The target is an SH3b domain-containing protein from Microbacterium.

Target sequence: MVPSVPDATTVDPAYQLQANLVVTAYKICTGLNGYRTKLGALPESLTVSDDGRISGPGGTLSVVLPAYMRISYVPNAPDGTAYVTVADSESGMAMSCVKSGEQGWIANN

Starting minibinder: NIFANLNMSEEERRELRRIFREIEKAPKGSEEQKRALMRLMMFLERIFEKNGLSIDDMPDDFQ

Folding the sequences together gives this model.
Amino acid sequence: MVPSVPDATTVDPAYQLQANLVVTAYKICTGLNGYRTKLGALPESLTVSDDGRISGPGGTLSVVLPAYMRISYVPNAPDGTAYVTVADSESGMAMSCVKSGEQGWIANN
Amino acid sequence: NIFANLNMSEEERRELRRIFREIEKAPKGSEEQKRALMRLMMFLERIFEKNGLSIDDMPDDFQ
Repeated sequence: MVPSVPDATTVDPAYQLQANLVVTAYKICTGLNGYRTKLGALPESLTVSDDGRISGPGGTLSVVLPAYMRISYVPNAPDGTAYVTVADSESGMAMSCVKSGEQGWIANN
Repeated sequence: NIFANLNMSEEERRELRRIFREIEKAPKGSEEQKRALMRLMMFLERIFEKNGLSIDDMPDDFQ
């Protein structure tokens, strides 16, 4: 079988930015779930170092935030949920995920 | 390139192109765009699982 040639659409830099955003958001949200499982609670705050490490008081997530992305973390919104929003300053796109009650992280639509 | 070593059928490649174009066409910050980004995440999770991978296990190569 002849190996397929990569599709030009899948190598387009604009589409790579879309993919990078959703993968980064997924990794942050699953990392926060791991933090909660290990330490018993979500972090009260998150900080991002100059090299993109994302840390709470009890430890650092494994994902590294690209320099062109920002996060916003709300550990206790008025509706009793926690939010993280990941925004891409180059494209203007953003994606959020939410923890509500006993359920894990779910991407917010 | 996160797609470089993933096996995708022609049908899956067409679906991926459709999702990319939906995100691109949608107004920035709209609910339409958020739904399309969610579809992309779910699609990628399925493709990685089909290839024996998890998105969580991917190296960070966003530099």

Every structure and outcome described here is a model's prediction, and none has been tested by experiment.

## Round 1: Both helices and a loop

Applied to the starting design, E24->M, E31->S, L37->Y and M58->T yield a far looser predicted binder, with no reliable placement on the target. In the incumbent, L37 of helix 2 rests against the target's hydrophobic L21, V22 and M95, where tyrosine may be too bulky or polar. Methionine also cannot reproduce E24's hydrogen bond to target Y15.

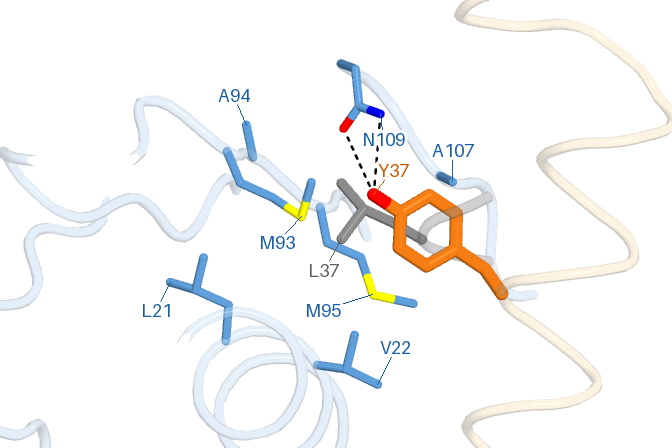
L37->Y near target L21, V22 and M95, with the old side chain gray, the new one orange and target residues blue. These views use one predicted model apiece and draw its polar contacts as dashes; the text counts only contacts that most of the models share.

## Round 2: Positions 21, 40, 45 and 55

In terms of predicted binding, R21->Q, L40->A, E45->D and I55->E are a large step backward, leaving the pose unresolved. Alanine offers less surface than L40 to target Q18 and V22, and aspartate may fall short of E45's hydrogen bond to target Y26. Glutamate puts a charge where I55 covers target V23, Y26 and K27.

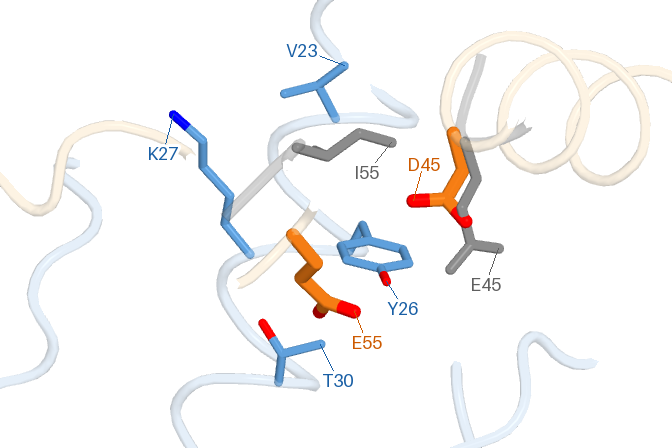
I55->E and E45->D, overlaid on the earlier pose near target V23, Y26 and K27.

## Round 3: Polar side chains at 23 and 40

According to the prediction, I23->N and L40->K make the binder much worse at holding the target. I23 and L40, one from each helix, both lie against target Q18, and L40 also meets V22. Burying an amide and a charge here is plausibly costly, though no dependable complex emerges to show it.

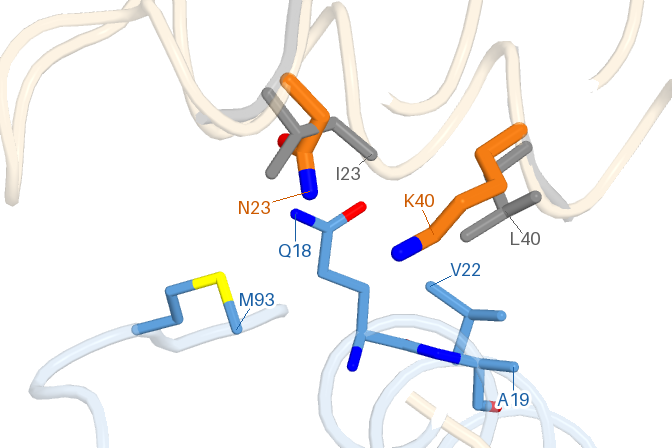
L40->K and I23->N, overlaid on the earlier pose near target Q18 and V22.

## Round 4: Positions 2, 24, 33 and 55

The changes under evaluation are I2->F, E24->A, Q33->K and I55->V, and the result is a much looser predicted binder with an uncertain pose. Alanine gives up the hydrogen bond to target Y15, while valine has less reach toward target V23 and Y26. The other changes alter contacts with target A19 and M93, so the cause cannot be isolated.

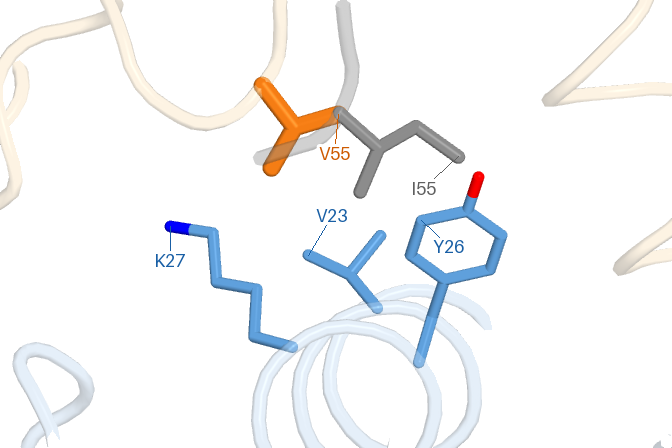
I55->V, overlaid on the earlier pose near target V23, Y26 and K27.

## Round 5: Helix 1 and the termini

Together, I2->L, R13->L, F20->P and Q63->G are likely a setback. Proline keeps F20's contact with target Y15 and its backbone hydrogen bond to Q18, but loses T9 and may strain helix 1. The pose shifts, and although L13 reaches target V5, binder positions 2 and 3 both leave target A19.

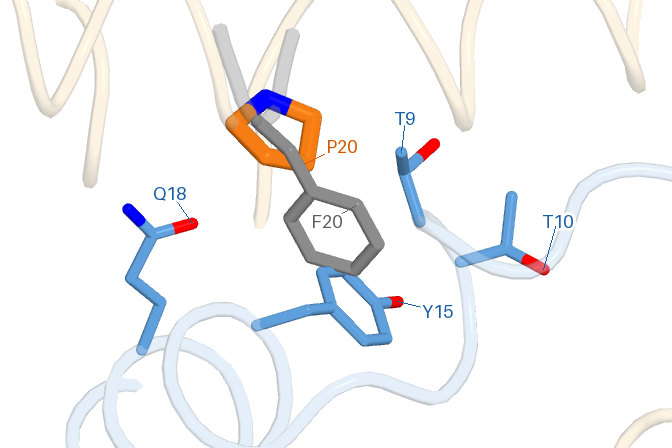
F20->P near target T9, Y15 and Q18.

## Round 6: The N-terminal loop and helix 2

As a result of F3->L, N5->G, K34->R and M38->F, predicted affinity is lost. F3 spans target T10, Q16 and A19, whereas the smaller leucine only grazes V11 and Q16. F38 trades target A107 for a faint contact with M95. In the shifted pose, binder R17 also loses its salt bridge to target D7.

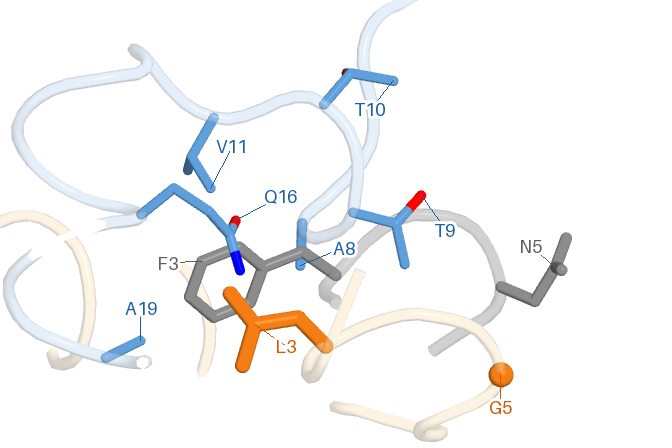
F3->L and N5->G, with target T10, V11, Q16 and A19.

## Round 7: Positions 13 and 63

R13->L and Q63->E yield a looser binder in the model. R13 only brushes target D7, and neither Q63 nor either replacement holds a steady contact, so direct interactions explain little. The pose nevertheless moves, separating binder F20 from target T9 and breaking D60's hydrogen bond to the backbone of target V64.

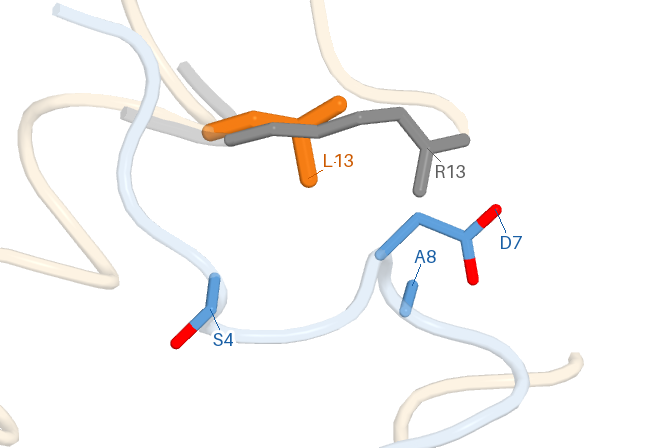
R13->L near target S4, D7 and A8.

## Round 8: Hydrogen-bonding side chains

For predicted binding, N1->Y, E24->Q, K28->L and E45->S are a long step backward, and the binder finds no trustworthy position. The original residues hydrogen-bond to target Q16, Y15, the S91 backbone and Y26, respectively. Disturbing these together may be too costly even if some of the changes are individually harmless.

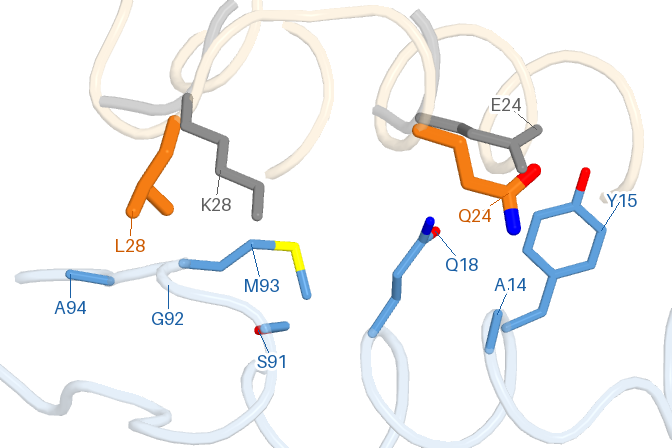
K28->L and E24->Q, overlaid on the earlier pose near target Y15, S91, G92 and M93.

## Round 9: Positions 20, 33, 55 and 60

According to the model, F20->Q, Q33->I, I55->E and D60->T make the binder worse at holding the target. Neutral threonine cannot keep D60's salt bridge to target K27, and E55 meets target T30 instead of V23, Y26 and K27. Q20 retains only target Y15. As the binder shifts, L37 leaves target L21 and V22, and new contacts elsewhere evidently fail to compensate.

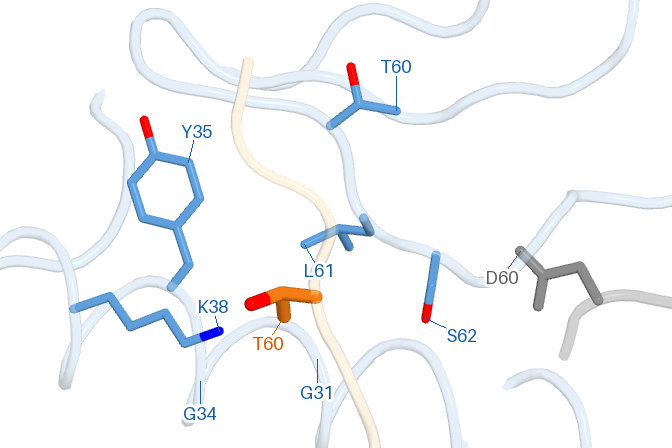
D60->T near target K38, T60 and S62, with the old binder overlaid on the new pose.

## Round 10: Arginines and position 55

Next come R17->V, R21->V, R35->T and I55->E, which give a far looser predicted binder without a settled pose. R21 and R35 are peripheral, but R17 pairs with target D7, as valine cannot. Glutamate again replaces a hydrophobic contact with target V23 and Y26, and the β-branched replacements may also weaken the helices.

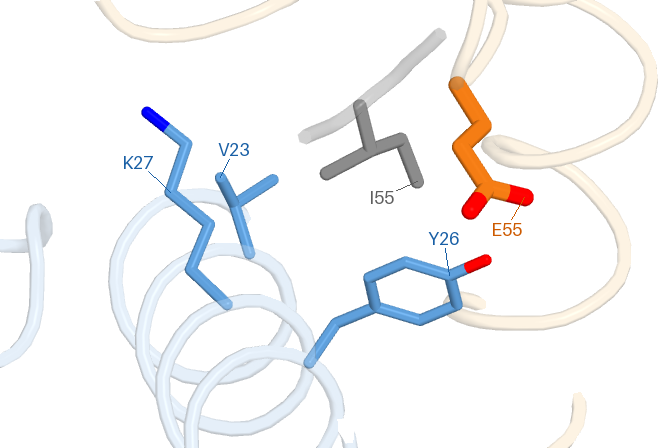
I55->E, overlaid on the earlier pose near target V23, Y26 and K27.

## Round 11: Positions 37 and 62

L37->S with F62->W is likely a major setback, and no credible pose results. Serine is too small and polar to replace leucine against target L21, V22 and M95, while tryptophan adds bulk where F62 meets target N20, V23 and P66. Taken with round 1, this suggests that position 37 prefers a midsized aliphatic side chain, although neither round isolates it.

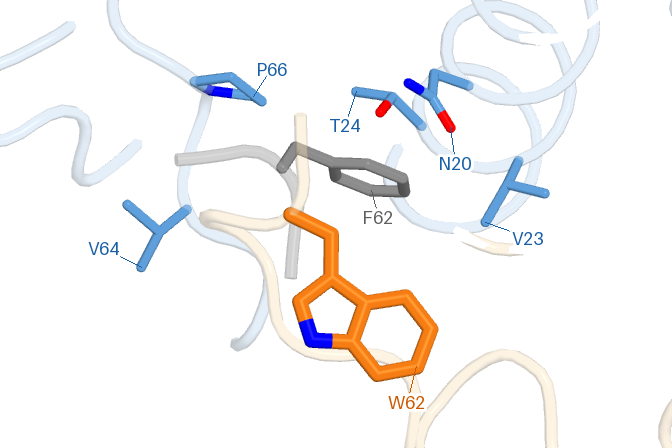
F62->W near target N20, V23 and P66.

## Round 12: Positions 33 and 55

With Q33->Y and I55->D, much predicted affinity is lost and the placement becomes doubtful. Tyrosine may crowd target M93, the neighbor of Q33. Aspartate, like glutamate earlier, brings a carboxylate to the largely nonpolar surface of target V23 and Y26, and the nearby K27 apparently offers no rescue.

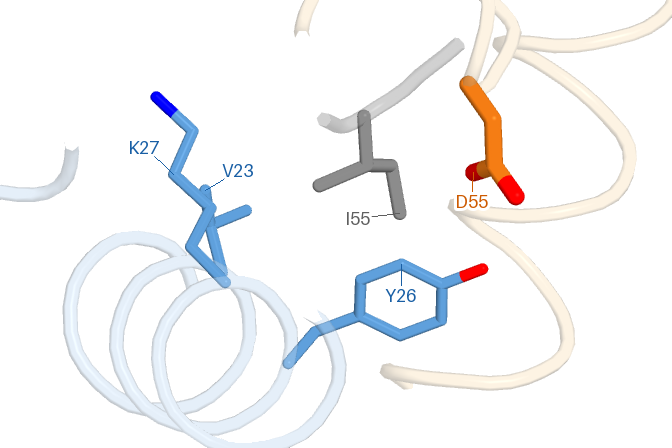
I55->D, overlaid on the earlier pose near target V23, Y26 and K27.

## Round 13: The terminal loops

F3->M and P59->I yield a far looser predicted binder that cannot be placed with confidence. Methionine lacks the flat ring that F3 lays across target T10, Q16 and A19. P59 makes only marginal contact with target K27, but its rigidity may position its neighbors M58 and D60, both of which engage that lysine.

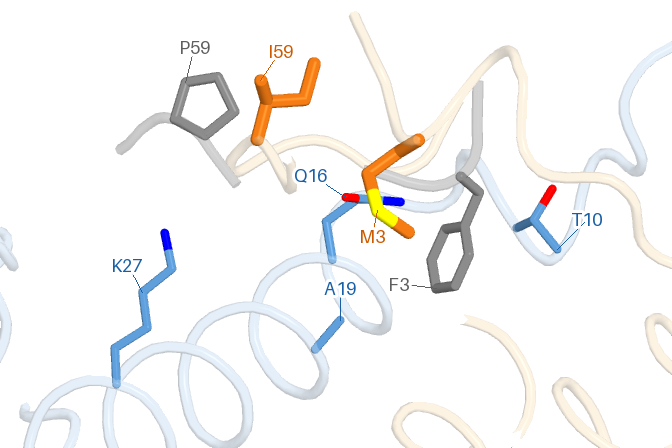
F3->M and P59->I, overlaid on the earlier pose near target T10, Q16, A19 and K27.

## Round 14: Leucine at 1 and 45

In terms of computed binding, N1->L and E45->L are a step backward from the incumbent. L1 lies against target V11 and Q16, and L45 against Y26, but the hydrogen bonds to Q16 and Y26 are gone. The pose shifts and the salt bridge from binder R17 to target D7 breaks. Nonpolar contact seems a poor substitute at one or both sites.

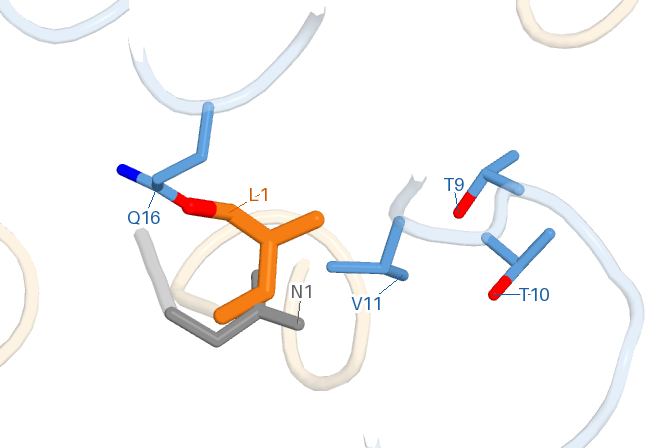
N1->L near target T10, V11 and Q16.

## Round 15: Helix 2 and its flanking loops

According to the prediction, K28->L, M38->F, M41->Q and D56->L make the binder better at holding the target, and this design becomes the incumbent. Q41 keeps methionine's contacts with target V22, Y26 and M95 and adds a hydrogen bond to the V22 backbone. L56 extends coverage from target T30 to Y26 and K27. L28 exchanges a hydrogen bond for contact with target G92 and M93, and F38 moves from A107 to V98 and Q103.

These gains appear to outweigh losses that include the salt bridge from binder R17 to target D7. No change can take sole credit, and K28->L and M38->F have each appeared in a poorer combination.

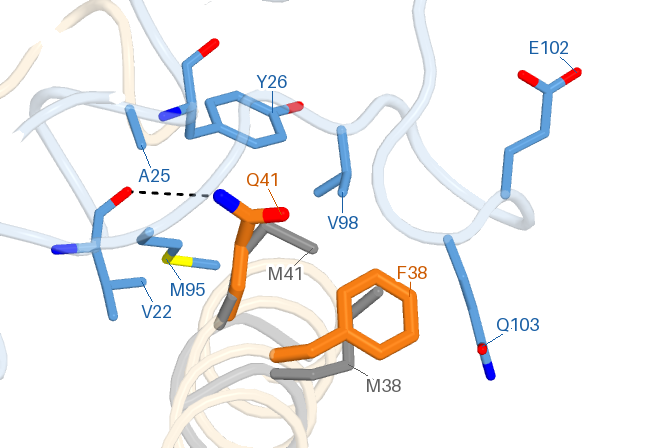
M41->Q and M38->F near target V22, Y26, M95, V98 and Q103.

## Round 16: The edge of helix 1

The pair under evaluation is R21->E and E24->Q, and the result is predicted to bind about as tightly as the incumbent, which is retained. Both positions make only glancing contact around target Y15, before and after, which may explain the tolerance. Binder R13 gains a salt bridge to target D7, while F20 loses its backbone hydrogen bond to target Q18.

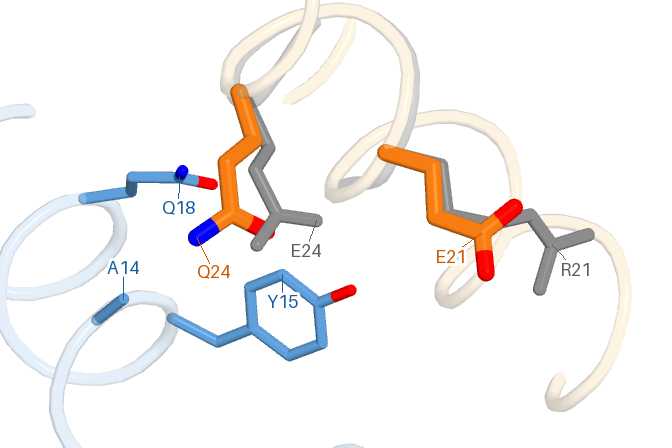
E24->Q and R21->E near target A14, Y15 and Q18.

## Round 17: Methionine at 55 and 62

I55->M with F62->M is likely an improvement, and both changes are carried forward. M55 keeps the contacts with target V23 and Y26, where a long, flexible, nonpolar chain may fit better. M62 gives up target N20 and V23, while binder F3 regains target T10 and Q16. The contacts at the changed positions do not by themselves explain the gain.

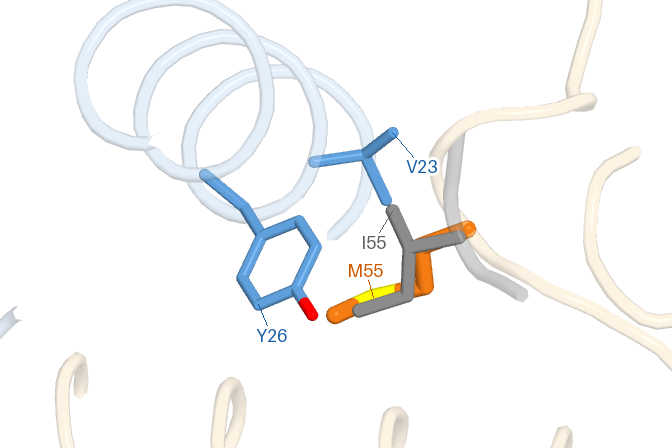
I55->M near target V23 and Y26.

## Round 18: Positions 33 and 41

As a result of Q33->L and Q41->G, predicted affinity falls sharply, and the incumbent stands. L33 still meets target M93, but G41 loses the hydrogen bond and the contacts with target Y26 and M95, merely skimming V22. Glycine is the likelier cause, since it leaves a central gap and may destabilize helix 2.

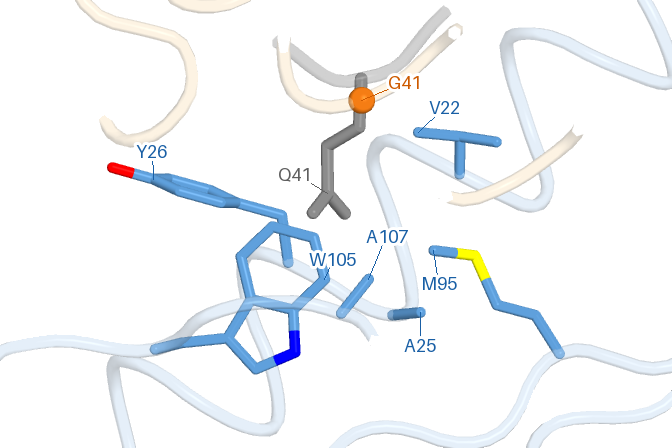
Q41->G near target V22, Y26 and M95.

## The final design

The best design comes from round 17. It carries K28->L, M38->F, M41->Q, I55->M, D56->L and F62->M, and is predicted to bind far better than the starting design, with a confidently modelled interface.

Final sequence: NIFANLNMSEEERRELRRIFREIEKAPLGSEEQKRALFRLQMFLERIFEKNGLSMLDMPDDMQ

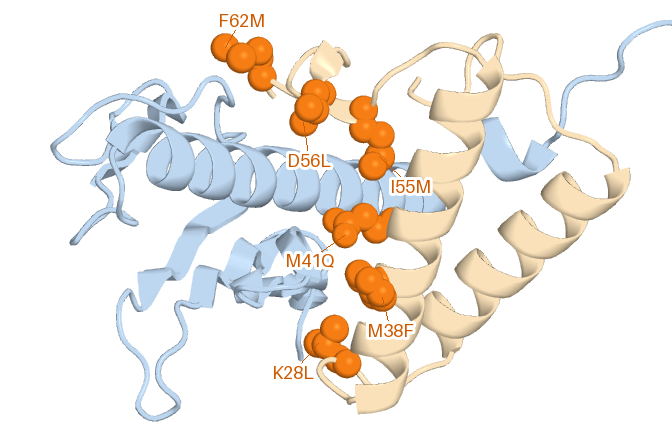
The final complex, with the target pale blue, the binder pale orange and side chains that differ from the start as orange spheres.

Although every round combines changes, the predictions consistently favor covering the target helix from Y15 to T30 and the adjacent strand residues M93 and M95. Binder L37 and L40 supply aliphatic contact around target V22, and Q41 combines reach with a hydrogen bond to its backbone. Nonpolar M55 and L56 suit target V23, Y26 and the stem of K27, as L28 suits M93. Aromatic side chains are favored at binder positions 3 and 20.

Around this core, the predictions favor keeping polar partners: binder N1 for target Q16, E45 for Y26, D60 for K27 and, less certainly, R17 for D7, a bridge present again in the final model. Binder positions 21, 24 and 62 appear more tolerant. The changes to avoid are acids at 55, small or polar replacements at 37 and 40, tyrosine at 37, loss of the ring at 3 or 20, and glycine at 41.